# Minibinder substitutions against an MmcQ/YjbR family protein

The target was an MmcQ/YjbR family DNA-binding protein from Actinomycetota.

Target sequence: MTDTRAPPRPNDENDVVLGTAIETRIRQLALSFPETYEDHPWGDFPVFKVGANKVFAWLTVEPKAVQLTLKLTAEEREVAHLLPYVSVARYVGRYGWITATVTDEETLTAALEWLRESYWLKAPASVREAAWV

Starting minibinder: MDEAVREIVEEMRRNGTSRQKLRAIKLLLEEMATPGLIAALEEVAEEMDPDSRRIARRNIRRVQ

Predicted starting complex, target first:
Amino acid sequence: MTDTRAPPRPNDENDVVLGTAIETRIRQLALSFPETYEDHPWGDFPVFKVGANKVFAWLTVEPKAVQLTLKLTAEEREVAHLLPYVSVARYVGRYGWITATVTDEETLTAALEWLRESYWLKAPASVREAAWV
Amino acid sequence: MDEAVREIVEEMRRNGTSRQKLRAIKLLLEEMATPGLIAALEEVAEEMDPDSRRIARRNIRRVQ
């Protein structure tokens, strides 16, 4: 049973989550971490890196979704794979990489939390230690 | 060479786009850089289009 009638509110009631808006939210967080930068090795999708050359995430943008690939611990990825929007990353899934299909605020909230974990896993200890000085 | 690594490399040689393979090469080298994996990835690179091959070889050389 769903209630399709909502109370009056601001005129943003027809929210359409565009892939570019999702990409912006992800990029903002990814580049907020210490020593991160964005690379476009193929010219058409961002790869987020930390330190000398460590990849911690990449994404591709679709009209209403982002496919975000990132690394999780073994325990965390087992839980993540219970969710319908998570899949095994091609070729590298056994090394802890998952792909999340991000389409809305719920999936984005989860993806942003996983992005922090992926950064922590890939960041060199020296980078993490410097951030806590 | 680990059987699992061999299976991954065989899939790369038969399937996938060049972009998928280039991403995987980079990540596999970050996870491990054994001589067996490096040799196998050089074979994958040889089969790619010239632009992709150049990028793949650059990534392989950086771990050596």

All structures and binding outcomes described here were computed, not measured at the bench.

## Helices 2 and 4 near target Trp42 and Val55

The first mutant, R23W, replaced an arginine in binder helix 2 that rested against target Phe45 and Trp58. Its predicted binding was judged about equal to that of the starting design, which remained the incumbent, or best design so far. The tryptophan kept both contacts and added target Pro41, Trp42, Val47 and Val55. Losses elsewhere, including binder Glu11's salt bridge to target Arg90, may have offset the extra packing.

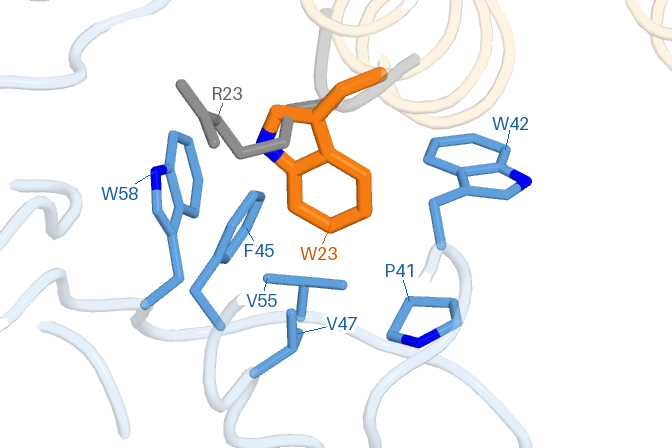
R23W near target Trp42, Phe45 and Trp58, with the old side chain gray, the new one orange and target residues blue. The close-ups each come from a single predicted structure, whose polar contacts are dashed; the text goes by what most predictions agree on, which may be fewer bonds.

K26Q changed a helix 2 lysine that touched target Val55 and hydrogen-bonded to the backbone of Asn53. There was reason to expect neither stronger nor weaker binding, and the lysine stayed. Glutamine retained only the Val55 contact, suggesting that the hydrogen bond contributed little.

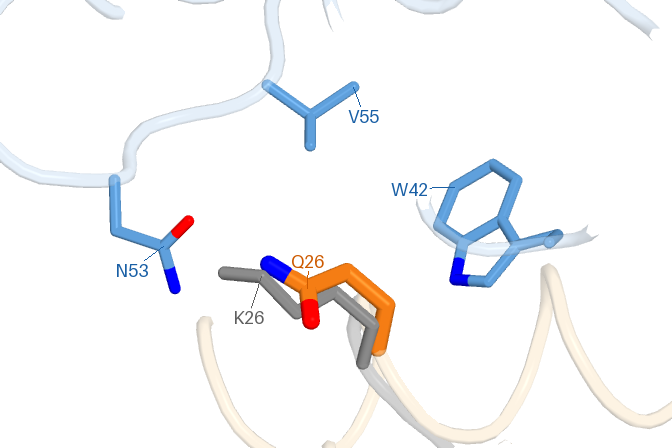
K26Q with target Trp42, Asn53 and Val55.

L22M/I55T altered residues in helices 2 and 4 that both leaned on target Trp42. This mutant was expected to bind more weakly than the incumbent. It could not be placed reliably on the target. A more flexible methionine or a smaller, polar threonine could have loosened the packing around the indole ring, but neither was tested alone.

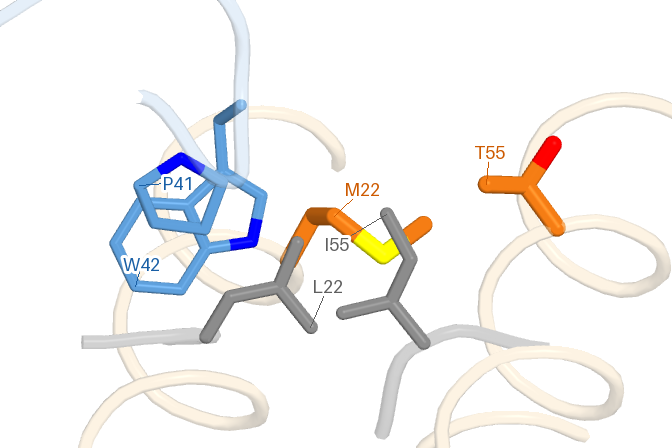
L22M/I55T beside target Pro41 and Trp42.

## Helices 1 and 2 along the target's Arg90–Tyr95 loop

L28G/I55M combined another substitution at binder Ile55 with replacement of the helix 2 leucine lying against target Val92 and Tyr95. The pair pushed predicted binding downward. No dependable model of the complex emerged. Glycine removes a packing surface and tends to destabilize helices, a plausible explanation, although the methionine may also have contributed.

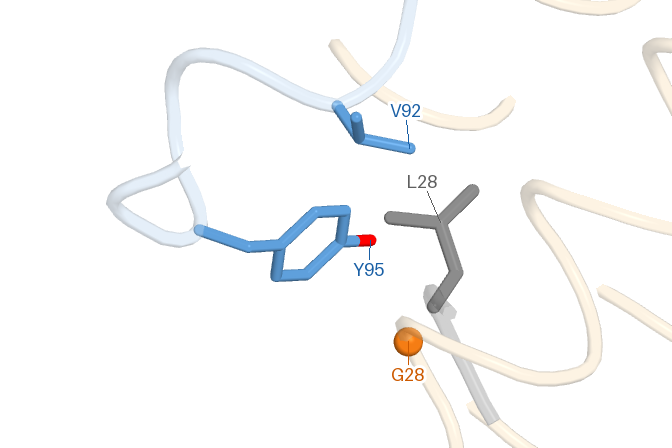
L28G with target Val92 and Tyr95.

E31H replaced a helix 2 glutamate that formed a salt bridge with target Lys71 and touched Tyr95. Here the substitution lowered predicted binding. The binding geometry was uncertain, but histidine, being mostly neutral, probably could not replace the attraction to the lysine.

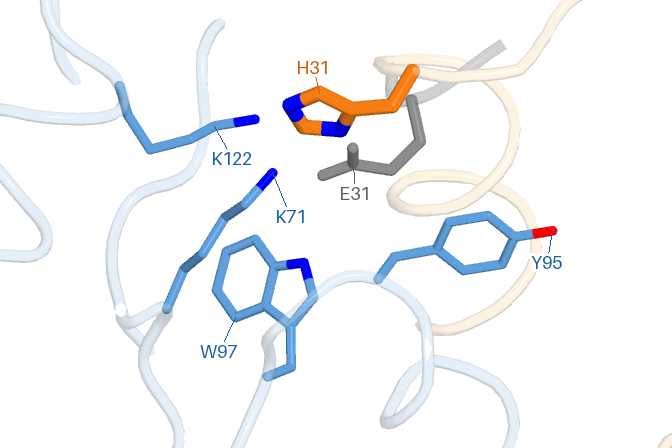
E31H overlaid on the incumbent's pose, with target Lys71, Tyr95, Trp97 and Lys122.

E11I/K21Y changed a helix 1 glutamate that paired with target Arg90 and contacted Tyr91, along with a helix 2 lysine that only grazed that tyrosine. Against the incumbent, its computed binding was judged worse. Its contacts could not be assigned. Losing the salt bridge may have mattered, though that could not be separated from adding a bulky ring at binder position 21.

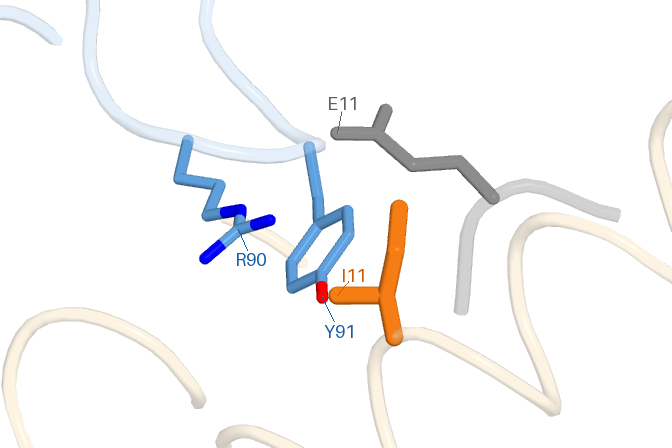
E11I superimposed on the incumbent's pose beside target Arg90 and Tyr91.

L27Y replaced the helix 2 leucine nestled among target Val55, Trp58, Val92 and Trp97. The calculations gave reason to expect weaker binding. They did not settle on a bound arrangement. Tyrosine was probably too long, and its tip too polar, for this hydrophobic pocket.

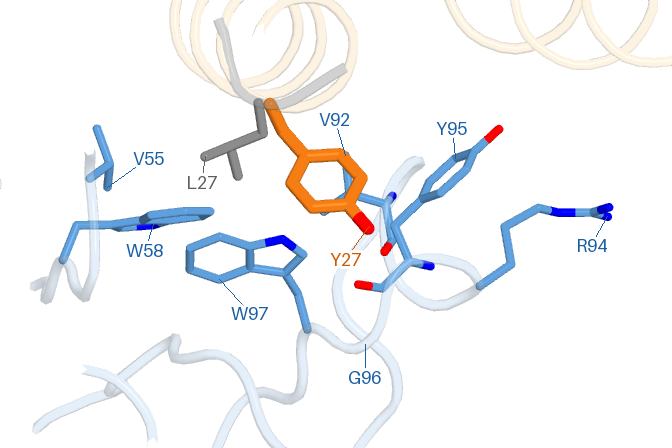
L27Y laid onto the incumbent's pose among target Val55, Trp58, Val92 and Trp97.

I8R exchanged a helix 1 isoleucine that sat against target Tyr91, Arg94 and Tyr95. The mutant was expected to hold the target less tightly than the incumbent. Its placement was unreliable. Arginine likely sacrificed nonpolar packing while bringing positive charge to an already basic loop.

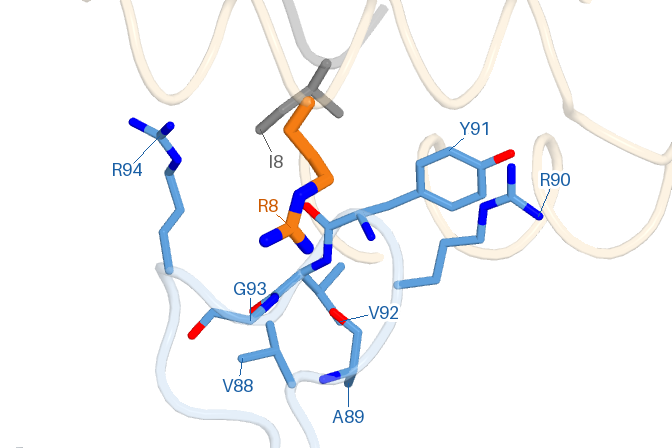
I8R overlaid on the incumbent's pose near target Arg90, Tyr91 and Arg94.

Q20E/L27I changed two helix 2 residues: a glutamine hydrogen-bonded to target Arg90, and the leucine in the hydrophobic pocket. Together they pushed predicted binding upward, and this mutant became the incumbent. Binder Glu20 lay against target Arg90 and formed a salt bridge with it, while Ile27 kept the leucine's pocket partners. The charge pair, the fit of the β-branched side chain, or both could have supplied the gain.

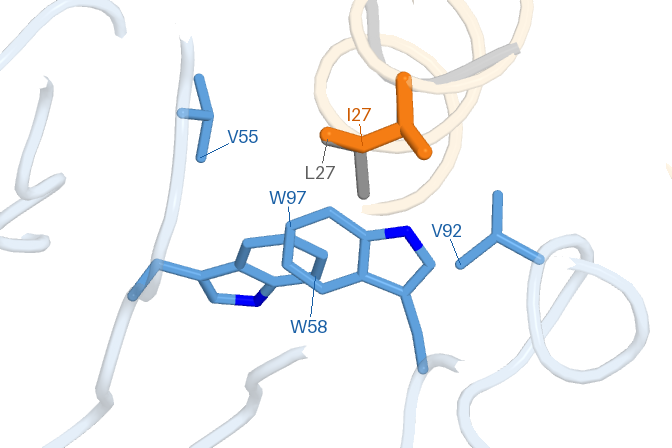
L27I among target Val55, Trp58, Val92 and Trp97.

G16A/E20I replaced that new glutamate along with a binder loop glycine that lightly brushed target Arg90 and Tyr91. Here predicted binding fell sharply. No trustworthy complex was obtained. Isoleucine could offer Arg90 neither a salt bridge nor a side-chain hydrogen bond, and alanine may have strained the turn between the binder's helices.

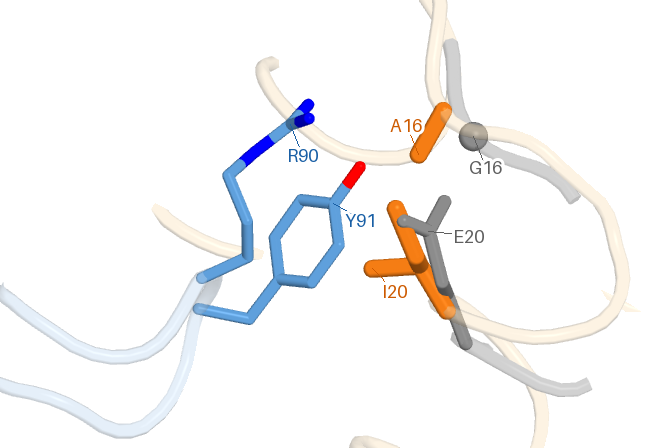
G16A/E20I near target Arg90 and Tyr91.

E11D shortened the helix 1 glutamate that reached target Arg90 and Tyr91. Its modelled binding was judged worse than the incumbent's. Aspartate still touched the tyrosine but lost the salt bridge, suggesting that this position needed reach as well as negative charge.

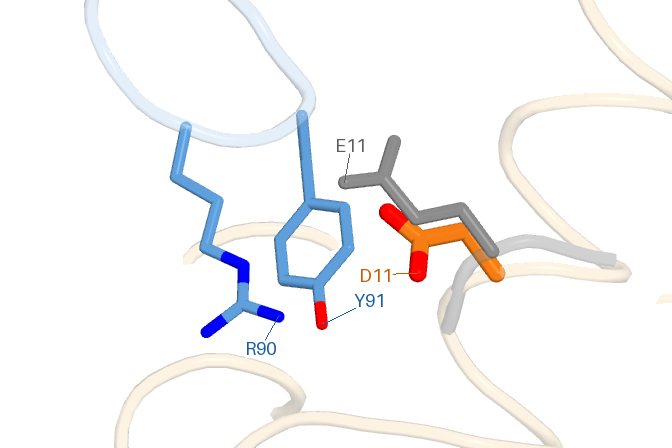
E11D with target Arg90 and Tyr91.

## The C-terminal half of helix 2 and the adjoining loop

K26N replaced the binder lysine that contacted target Asn53 and Val55. There was reason to expect weaker binding from this substitution. Asparagine lost both contacts and touched target Trp42 instead, and new contacts from binder Glu7 and Lys21 apparently did not compensate. Since glutamine had kept Val55 and been tolerated, a side chain long enough to reach that valine seemed to matter.

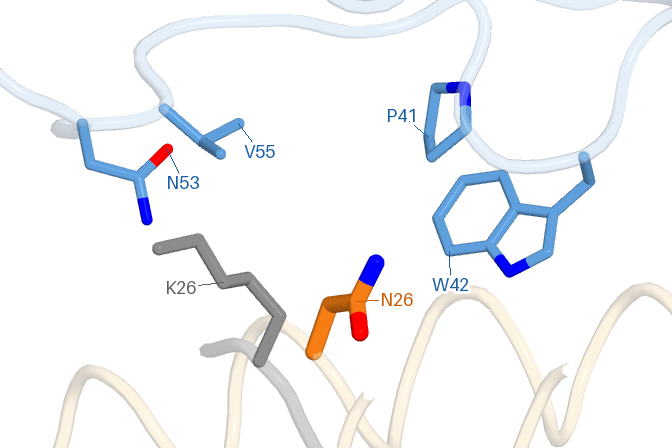
K26N near target Trp42, Asn53 and Val55.

M32E changed a methionine in the loop after helix 2, where it rested on target Tyr95. The mutant was expected to bind more tightly and became the incumbent, adding M32E to Q20E/L27I. Glutamate preserved the packing, hydrogen-bonded to Tyr95 and formed a salt bridge with target Arg94. That arginine also paired with binder Asp2 and lost contact with Ala4. An acid probably suited this exposed, basic edge better than methionine did.

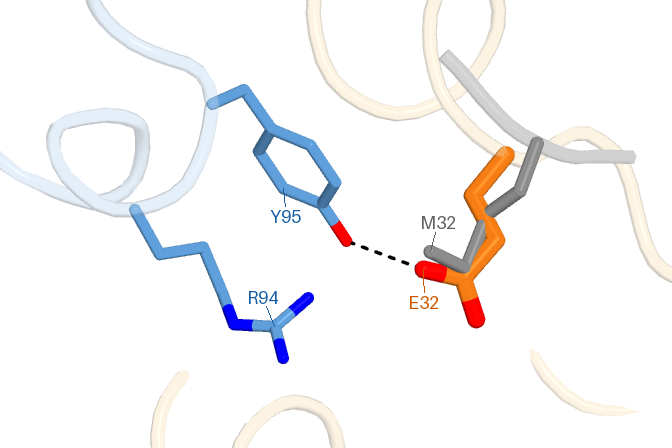
M32E beside target Arg94 and Tyr95.

E31W replaced binder Glu31, which in this incumbent paired with target Lys71 and Lys122, touched Tyr95 and hydrogen-bonded to Trp97. The substitution drove predicted binding steeply downward. The model left the binder's position unresolved. A bulky, neutral indole presumably crowded the site and deprived the lysines of a partner.

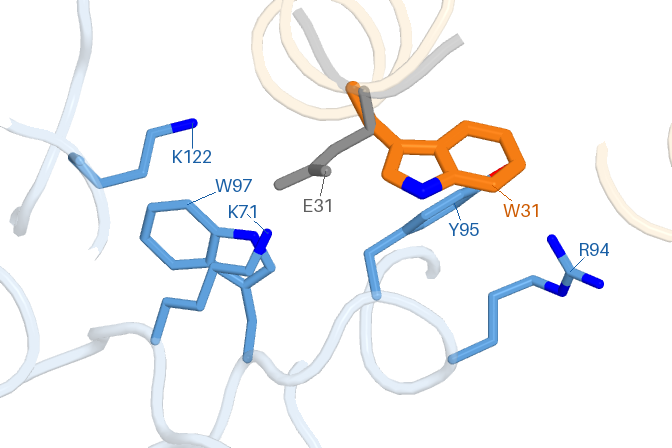
E31W laid onto the incumbent's pose, with target Lys71, Tyr95, Trp97 and Lys122.

E31D put a shorter acid into the same network of contacts. Here the substitution greatly lowered predicted binding. Aspartate retained the salt bridges and the Tyr95 contact but lost the hydrogen bond to target Trp97, and neighboring binder Glu30 lost its packing and backbone hydrogen bond with target Val55. Glutamate's length probably let these interactions form together, which charge alone could not ensure.

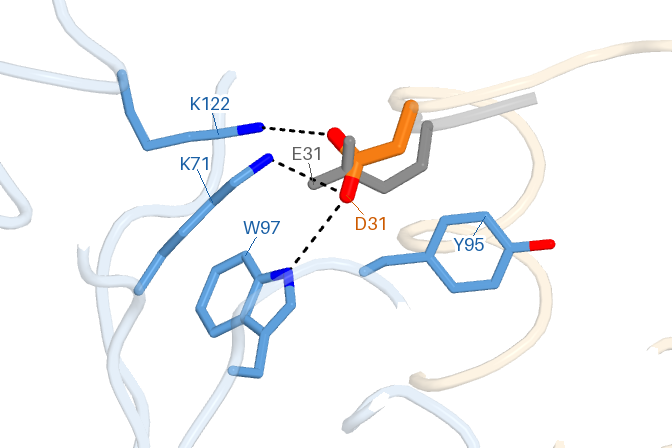
E31D among target Lys71, Tyr95, Trp97 and Lys122.

## The flanks at target Tyr91 and Lys54

M12L exchanged a helix 1 methionine lying against target Tyr91. Its predicted binding was judged far better, and the substitution joined the incumbent. Leucine touched the same tyrosine, which gained a contact with binder Glu20 and lost a hydrogen bond with binder Asn15. These small shifts did not explain the size of the gain, though the less flexible leucine may have seated the ring better.

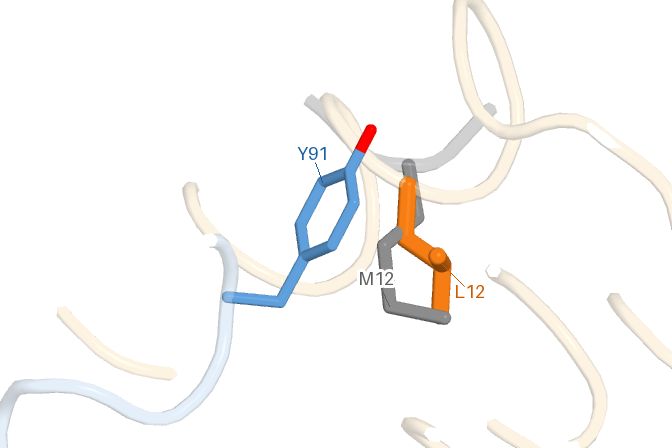
M12L beside target Tyr91.

E30R replaced a helix 2 glutamate that lay against target Lys54 and Val55, hydrogen-bonded to the Val55 backbone and paired with Lys122. There was reason to expect much weaker binding. No credible bound arrangement was found. Reversing the charge likely turned attraction to the lysines into repulsion, besides removing a hydrogen-bond acceptor.

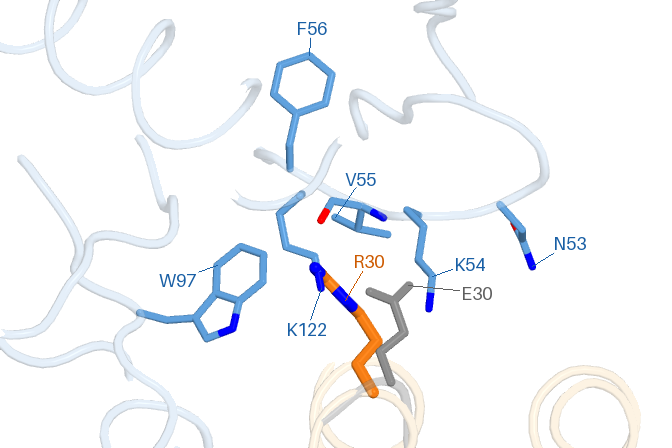
E30R superimposed on the incumbent's pose near target Lys54, Val55 and Lys122.

## The whole interface

The best design of the series carried M12L/Q20E/L27I/M32E. It was predicted to bind far better than the starting design, and its interface was modelled with confidence.

Best design: MDEAVREIVEELRRNGTSREKLRAIKILLEEEATPGLIAALEEVAEEMDPDSRRIARRNIRRVQ

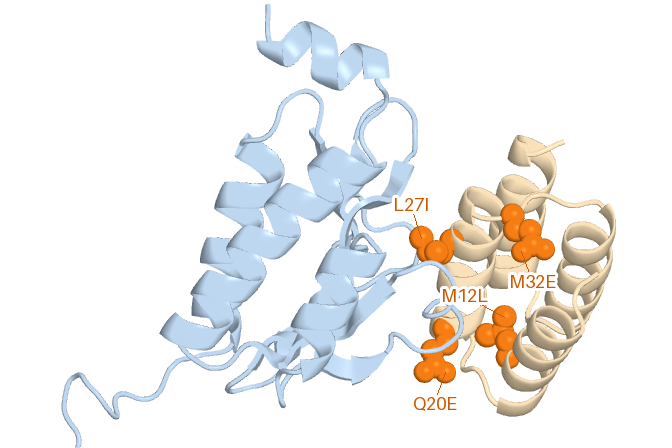
The whole complex, with the target pale blue, the binder pale orange and side chains that differ from the start as orange spheres.

The predictions favored an aliphatic center bordered by glutamates. Binder Ile27 occupied the pocket formed by target Val55, Trp58, Val92 and Trp97, while binder Ile8, Leu12 and Leu28 covered the target loop from Tyr91 to Tyr95. Leucine was strongly preferred to methionine at position 12. Around this center, binder Glu11 and Glu20 paired with target Arg90, Glu30 and Glu31 engaged the target's lysines while hydrogen-bonding to Val55 and Trp97 respectively, and Glu32 hydrogen-bonded to target Tyr95. The benefit of Glu20 and Ile27 was seen only as a pair.

There was more latitude at binder position 23, which accepted arginine or tryptophan, and at 26, which accepted lysine or glutamine. The predictions disfavored shortening Glu11 or Glu31 to aspartate or Lys26 to asparagine, placing arginine at 8 or 30, and introducing aromatic rings at 27 or 31. Double mutants that disturbed Ile55 together with Leu22 or Leu28 also fared worse, which argued for keeping those hydrophobic side chains.